# Nanobody substitutions at the interface with an acyl carrier protein

The target was an acyl carrier protein from Rhodospirillales.

Target sequence: MLPLQDIRTGVVTALARTTDAPETGVNLSGTLDQLGVDSLAFLRLKLILEKTFGVGLPDDFGDRLATGNDVVACVADALKSPVL

Starting nanobody, numbered sequentially along the chain: QVQLQESGGGLVQAGGSLRLSCAASGTTSGIVATGWYRQAPGKERELVAGINHLGNTKYADSVKSRFTISRDNAKNTVYLQMNSLKPEDTAVYYCAAHTFLYGGTTYWGQGTQVTVSS

Backbone model:
Amino acid sequence: MLPLQDIRTGVVTALARTTDAPETGVNLSGTLDQLGVDSLAFLRLKLILEKTFGVGLPDDFGDRLATGNDVVACVADALKSPVL
Amino acid sequence: QVQLQESGGGLVQAGGSLRLSCAASGTTSGIVATGWYRQAPGKERELVAGINHLGNTKYADSVKSRFTISRDNAKNTVYLQMNSLKPEDTAVYYCAAHTFLYGGTTYWGQGTQVTVSS
Repeated sequence: MLPLQDIRTGVVTALARTTDAPETGVNLSGTLDQLGVDSLAFLRLKLILEKTFGVGLPDDFGDRLATGNDVVACVADALKSPVL
Repeated sequence: QVQLQESGGGLVQAGGSLRLSCAASGTTSGIVATGWYRQAPGKERELVAGINHLGNTKYADSVKSRFTISRDNAKNTVYLQMNSLKPEDTAVYYCAAHTFLYGGTTYWGQGTQVTVSS
């Protein structure tokens, strides 16, 4: 089983890459808007996460996401069925 | 970072068996998949077998039923059991591991030679 803290770390890196920001400034409790993820950046985020974690994310990926922690939960769920 | 060390290669007669080992060290907790690749001279590197963090496996068609990939989590080691070896299996075999840490990175071992004589 993959440790949740490592999943959080991977999501922090993905968010930082998506927004071209330092990892130290990424607060997973923040809203996606507060993290700098607008509509266009959201598409980049999905693609970066899929490549980083080796998973497919659902087409409705963003429908219920409010915070960075919601991204972590979505990724953790996707890791139950990785693409390899 | 992740370090991978392959072992178990060598010279074997056709029809024989070898078991390759890939021991992982460093930050292994983010590894989601580990696999074996091979490269014969003048050919492209090809996937032989893979195993993901859930234990699901996949194999190249050319090695199905002859090769088995497995994992020992306590030793952070992935194995490739190679049975019924053919001269066509001669190649350098590389272990590779994909981690979701460090921005999503694949680490490679240095390779181990397998030579199958007829």

All structures and binding outcomes described here were predicted by computer, and none was measured.

## CDR1 and CDR2 at the target's chain ends

The first step, L54A in CDR2, gave a variant predicted to bind much more weakly than the starting design. Binder L54 had rested against target K80, and with alanine no reliable complex emerged. Leucine can cover the hydrocarbon stretch of a lysine, which a methyl group was probably too short to do.

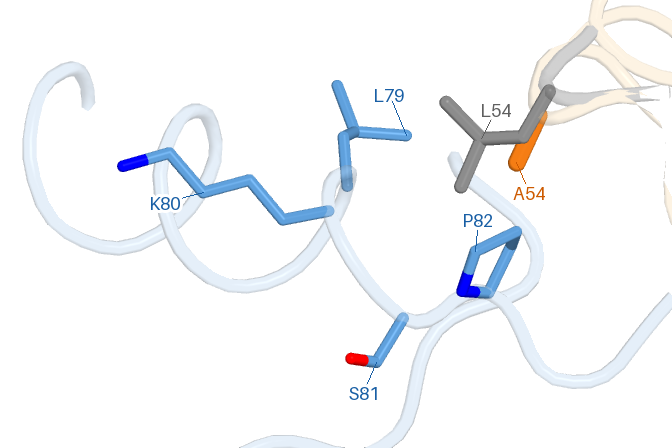
L54A laid onto the earlier pose near target L79, K80, S81 and P82, with the old side chain gray, the new one orange and target residues blue. In every panel, a dashed line is a polar contact in that particular model; only those that persist from model to model count as bonds in the text.

The CDR1 pair S29T+V32H was also predicted to bind much more weakly. Binder S29 had lain against target P3 and hydrogen-bonded to D6, while binder V32 grazed target L2, F53 and L79. The variant could not be placed with confidence. A polar histidine may have suited that hydrophobic patch poorly, but the two effects were not separated.

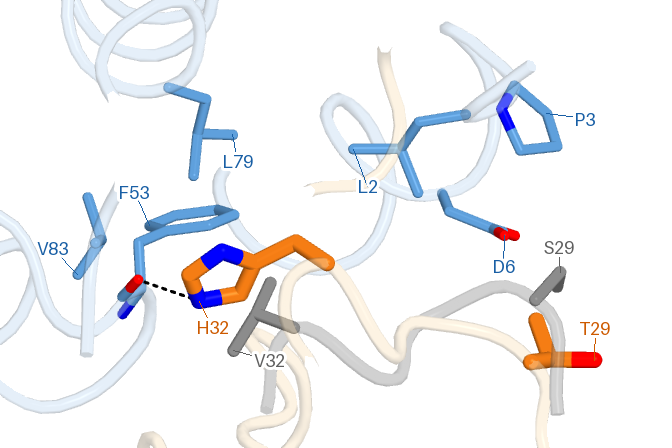
S29T+V32H with target L2, P3, D6, F53, L79 and V83.

With G50V in CDR2, predicted binding was again far weaker. The glycine had made no stable contact with the target, and the variant had no dependable pose, so the contacts did not explain the loss. The starting sequence remained the working design.

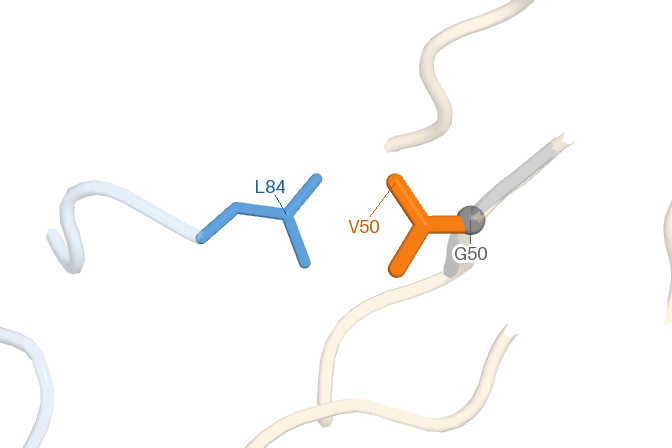
G50V laid onto the earlier pose beside target L84.

## The loops around target L2 and T52

T99S in CDR3 was predicted to bind more tightly and was carried forward. Both threonine and serine only brushed target T52, and the differences appeared elsewhere. Binder V32 settled against target L2 and L79, and binder L47 against target L84. Meanwhile, binder S29 lost its contacts with target P3 and D6, and binder H53 left target P82. Removing a methyl group may have let the nanobody reseat toward these hydrophobic leucines.

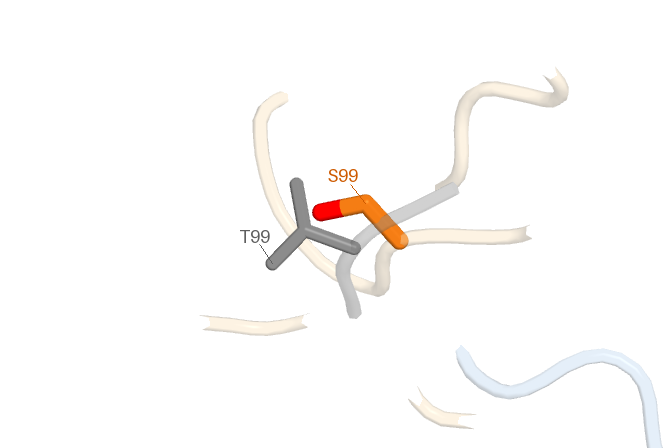
T99S, with no target residue near enough to be drawn.

The CDR2 variant H53F+L54E was predicted to bind more weakly than this new working design. Phenylalanine kept the histidine's packing against target M1, L2 and L79, but could not reproduce its hydrogen bond to the L2 backbone. Glutamate only grazed target K80, despite their opposite charges. Binder N52 also lost a hydrogen bond to the target S81 backbone, although binder Y37 gained contact with target L84. Either substitution could have been responsible.

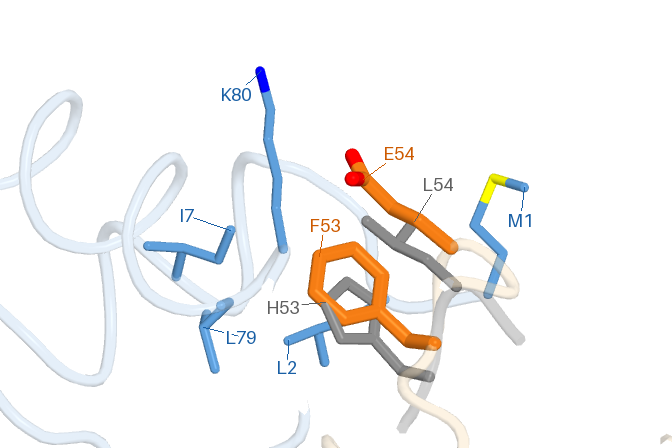
H53F+L54E with target M1, L2, I7, L79 and K80.

Tighter binding was predicted for F100M in CDR3, which joined T99S in the working design. The phenylalanine had contacted target L2, D6, G10, T52 and F53, and methionine retained all but G10. Since no contact was added, the flexible chain may simply have fitted this partly hydrophobic site better than a rigid ring.

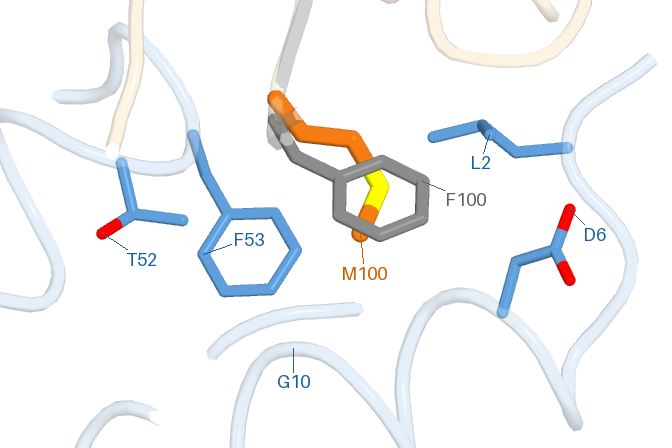
F100M among target L2, D6, G10, T52 and F53.

I31F in CDR1 left predicted binding about the same and was not adopted at this step. Isoleucine had lightly touched target L2, whereas phenylalanine made no lasting contact, consistent with a position at the interface's edge. Elsewhere, binder H53 gained a hydrogen bond to the target L79 backbone.

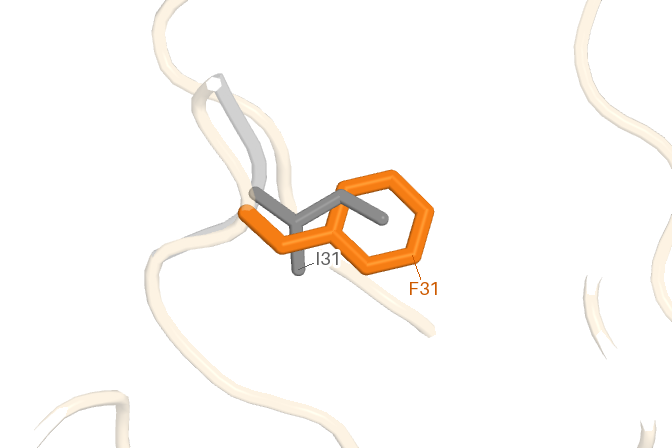
I31F, with no target residue close enough to be shown.

G50V was then tried on the design carrying T99S+F100M, and was predicted to bind much more weakly. As before, the glycine had no steady partner on the target and the variant gave no trustworthy complex. The CDR3 changes had evidently not been enough to accommodate valine.

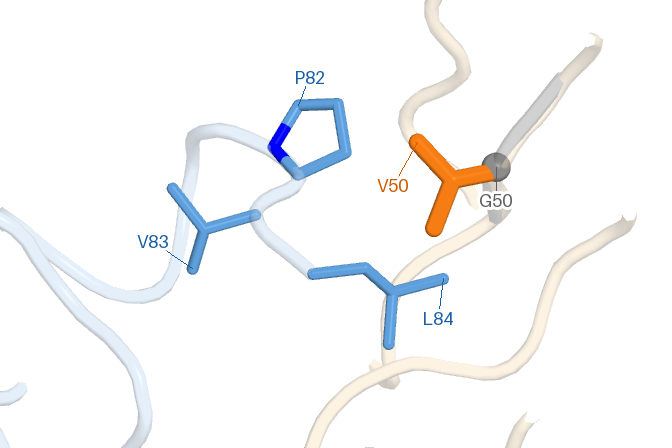
G50V laid onto the earlier pose near target P82, V83 and L84.

H53Y in CDR2 weakened predicted binding. Histidine had packed against target M1 and L2 and hydrogen-bonded to the L2 backbone. Tyrosine lay against target L2 and L79, but lost both the M1 contact and the bond. The same bond had disappeared with phenylalanine, suggesting that histidine's ring nitrogen supplied something that aromatic packing alone did not.

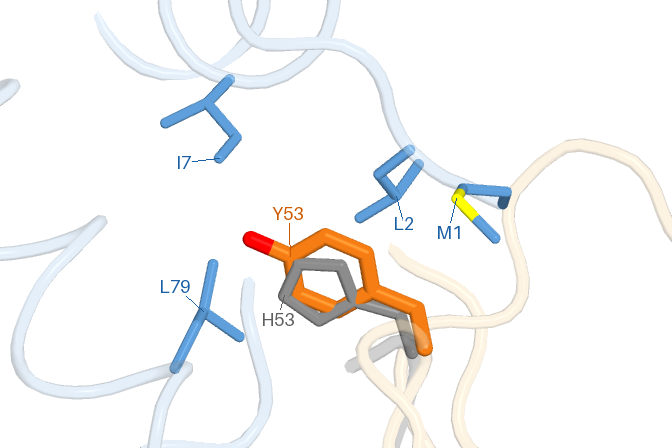
H53Y with target M1, L2, I7 and L79.

## The surface facing the target's C-terminal tail

N52F+H53W in CDR2 was predicted to bind far more weakly. Binder N52 had hydrogen-bonded to the backbone of target L79 and K80 and rested on P82, while binder H53 held target M1 and L2. No reliable pose was found for the variant. Loss of the asparagine amide and crowding by the larger rings were both plausible causes.

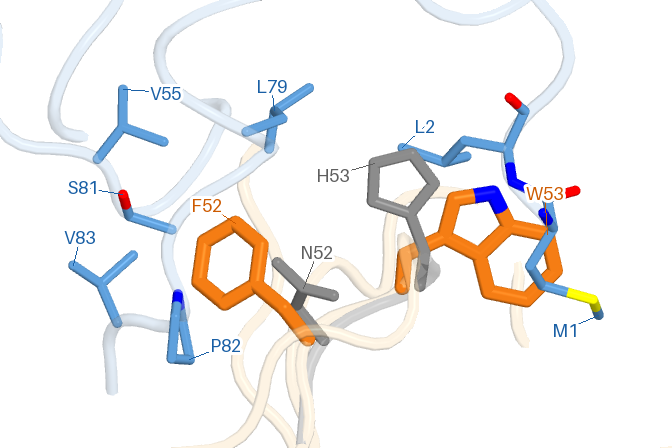
N52F+H53W laid onto the earlier pose, with target M1, L2, L79, S81 and P82 among the residues drawn.

Much weaker binding was likewise predicted for A33S+L54Y. Binder A33, in CDR1, had sat against target V83 and L84, and binder L54 against target K80. The variant's placement was uncertain. Serine would bring a hydroxyl to a nonpolar contact and tyrosine a bulky ring to the leucine's site, so either might have interfered.

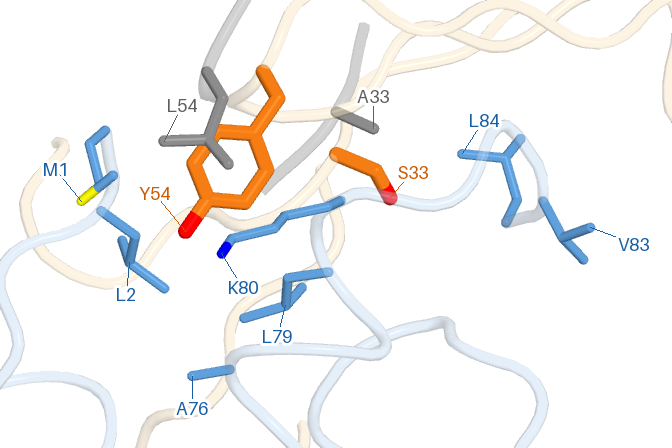
A33S+L54Y with target M1, L2, A76, L79, K80, V83 and L84.

The single substitution L54F was predicted to bind much more weakly too. The leucine had lain along target K80, and phenylalanine yielded no convincing complex despite being hydrophobic. Together with the alanine result, this suggested that the site depended on leucine's size and shape.

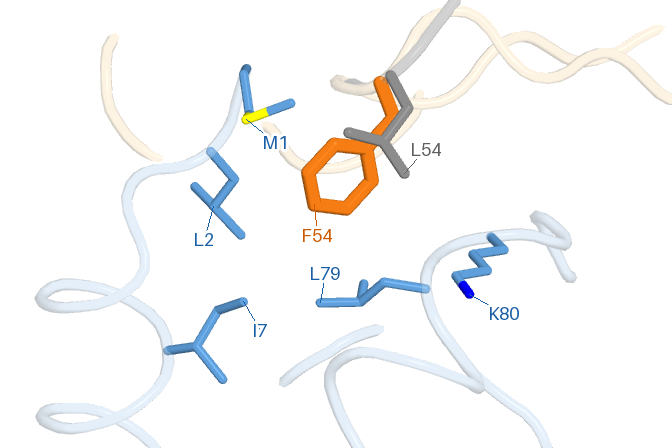
L54F with target M1, L2, I7, L79 and K80.

G35V in CDR1 greatly weakened predicted binding. Glycine had just touched target L84, and the valine variant could not be positioned reliably. The absence of a side chain here may have left room for the target's terminal leucine.

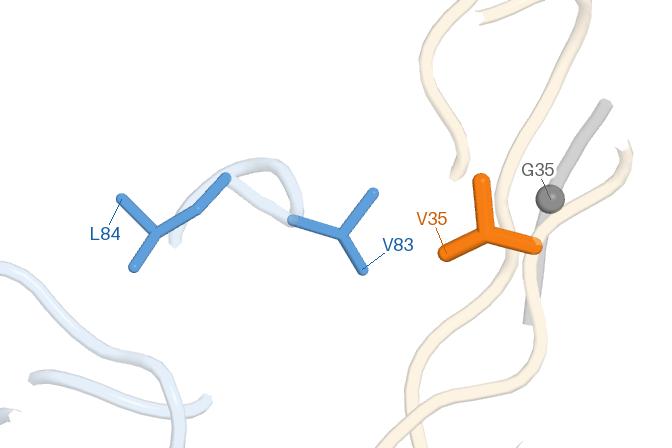
G35V beside target V83 and L84.

I31F+G50V was predicted to bind much more tightly, and both substitutions entered the working design. Where glycine had made no stable contact, binder V50 packed against target P82 and L84, nonpolar partners well suited to valine. Binder A33 lost its packing against target L84, and binder F31 only grazed target L2, as isoleucine had.

On the same background, I31F alone had been neutral and G50V alone strongly unfavorable, so the gain belonged to the combination. Phenylalanine may have adjusted CDR1 so that the tail could settle on valine, but the contacts did not reveal how.

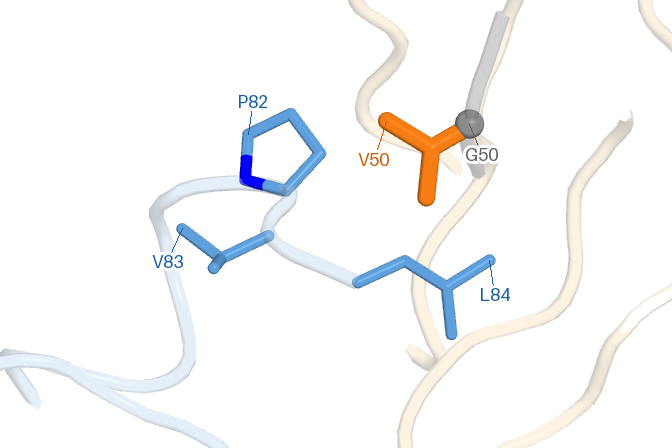
The G50V substitution with target P82, V83 and L84.

## The CDR3 glycines and the tail's neighbors

G104L in CDR3 was predicted to bind much more weakly than the updated working design. The glycine backbone had hydrogen-bonded to target K51, and with leucine no dependable pose remained. Glycine allows backbone angles that other residues resist, and the loop may have needed that freedom to form the bond.

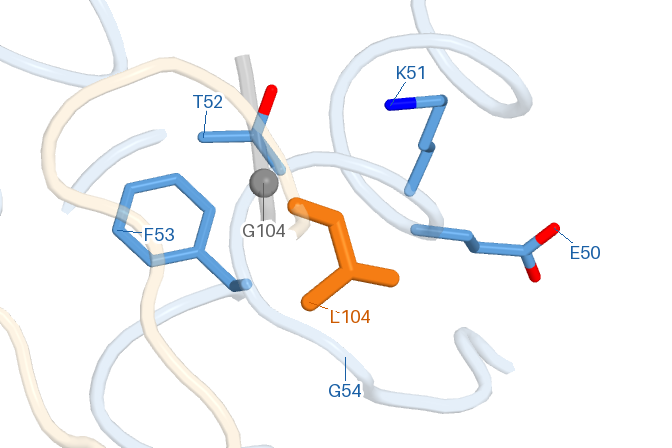
G104L laid onto the earlier pose near target E50, K51, T52, F53 and G54.

For T34D in CDR1, the prediction was also much weaker binding. Threonine had only brushed target L84, so lost contact hardly explained the absence of a credible complex. A negative charge near the hydrophobic tail, or a disturbance of the nanobody's own fold, might have done so.

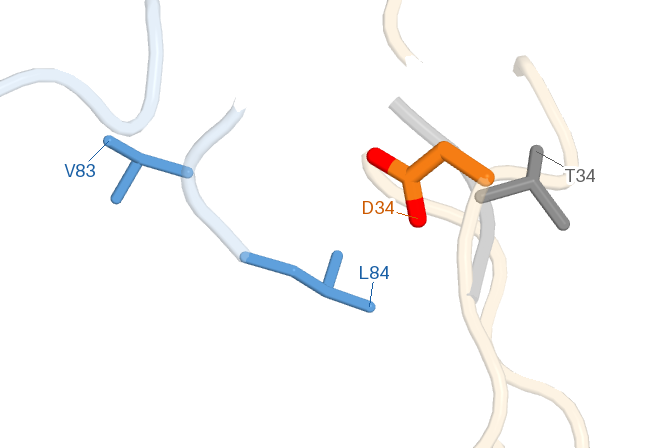
T34D laid onto the earlier pose beside target V83 and L84.

The V50I variant was predicted to bind far more weakly. Valine had fitted against target P82 and L84, whereas isoleucine, just one carbon larger, left the pose unresolved. The space beside the tail therefore appeared tightly limited.

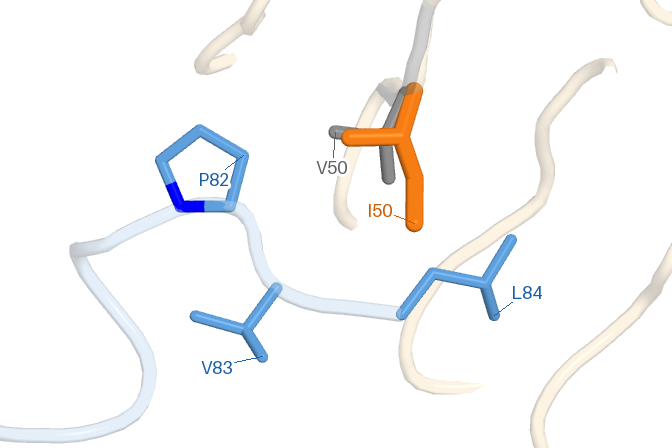
V50I laid onto the earlier pose near target P82, V83 and L84.

N56D in CDR2 sharply weakened predicted binding. Asparagine had hydrogen-bonded to the target K80 backbone and rested against P82. Aspartate kept no steady contact, and the binder shifted on the target. Although similar in shape, a carboxylate cannot donate a hydrogen bond to a backbone carbonyl, which probably accounted for the loss.

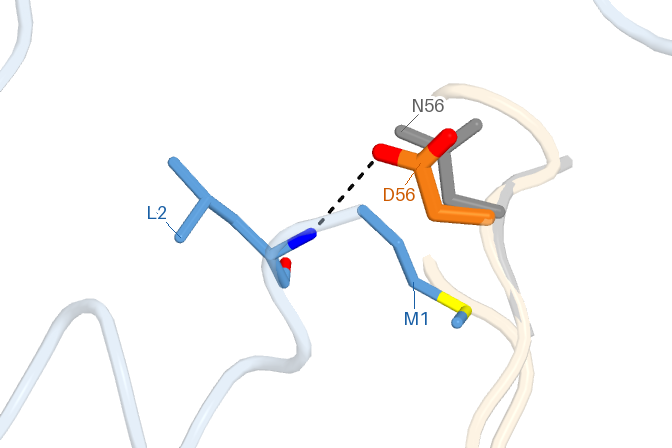
N56D, with the old binder laid onto the new pose and target M1 and L2 drawn.

With G103R in CDR3, predicted binding was essentially unchanged, and the working design kept glycine. The backbone hydrogen bond to target K51 survived. Arginine added packing against target R17 but also brought like charges together, and these effects may have cancelled.

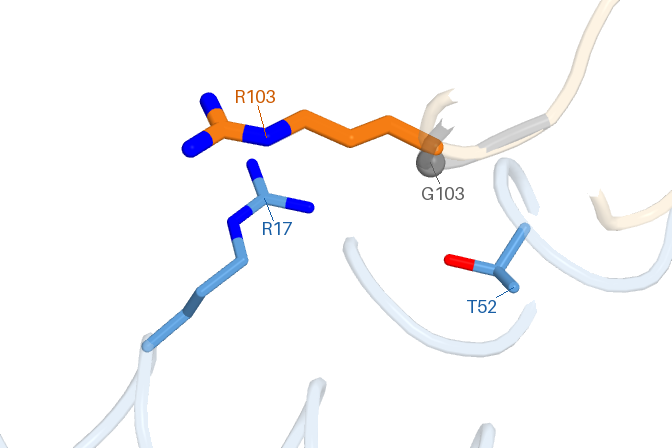
G103R with target R17 and T52.

## The interface as a whole

The best design carried I31F+G50V+T99S+F100M. It was predicted to bind much more tightly than the starting nanobody, with a confidently modelled interface.

Final sequence: QVQLQESGGGLVQAGGSLRLSCAASGTTSGFVATGWYRQAPGKERELVAVINHLGNTKYADSVKSRFTISRDNAKNTVYLQMNSLKPEDTAVYYCAAHSMLYGGTTYWGQGTQVTVSS

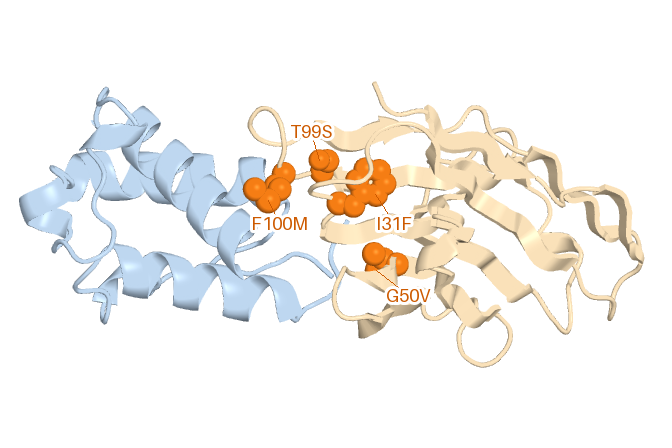
The final complex, with the target pale blue, the binder pale orange and side chains that differ from the start as orange spheres.

The predictions favored a binder that held the target's tail through close nonpolar packing and hydrogen bonds to its backbone. Binder V32 met target L79, binder V50 met target P82 and L84, and binder K58 lay against target P82. The amides of binder N52 and N56 bonded to the target backbone around K80, while framework Y37 both packed against target L84 and bonded to its backbone. Valine at binder position 50 was favored only alongside F31.

Around the target's N-terminus, the predictions favored histidine at binder position 53, bonding to the target L2 backbone, and leucine at 54, against target M1 and K80. In CDR3 they preferred a small serine at 99 and a flexible methionine at 100, against target L2, D6, T52 and F53. Binder H98 bonded to the backbone of target K51, T52 and G54, and the backbones of binder G103 and G104 bonded to target K51.

The changes to avoid, according to these predictions, were added bulk at binder G35, V50 or G104, aspartate at 34 or 56, larger aromatic rings at 53, and either a shorter or an aromatic side chain at 54.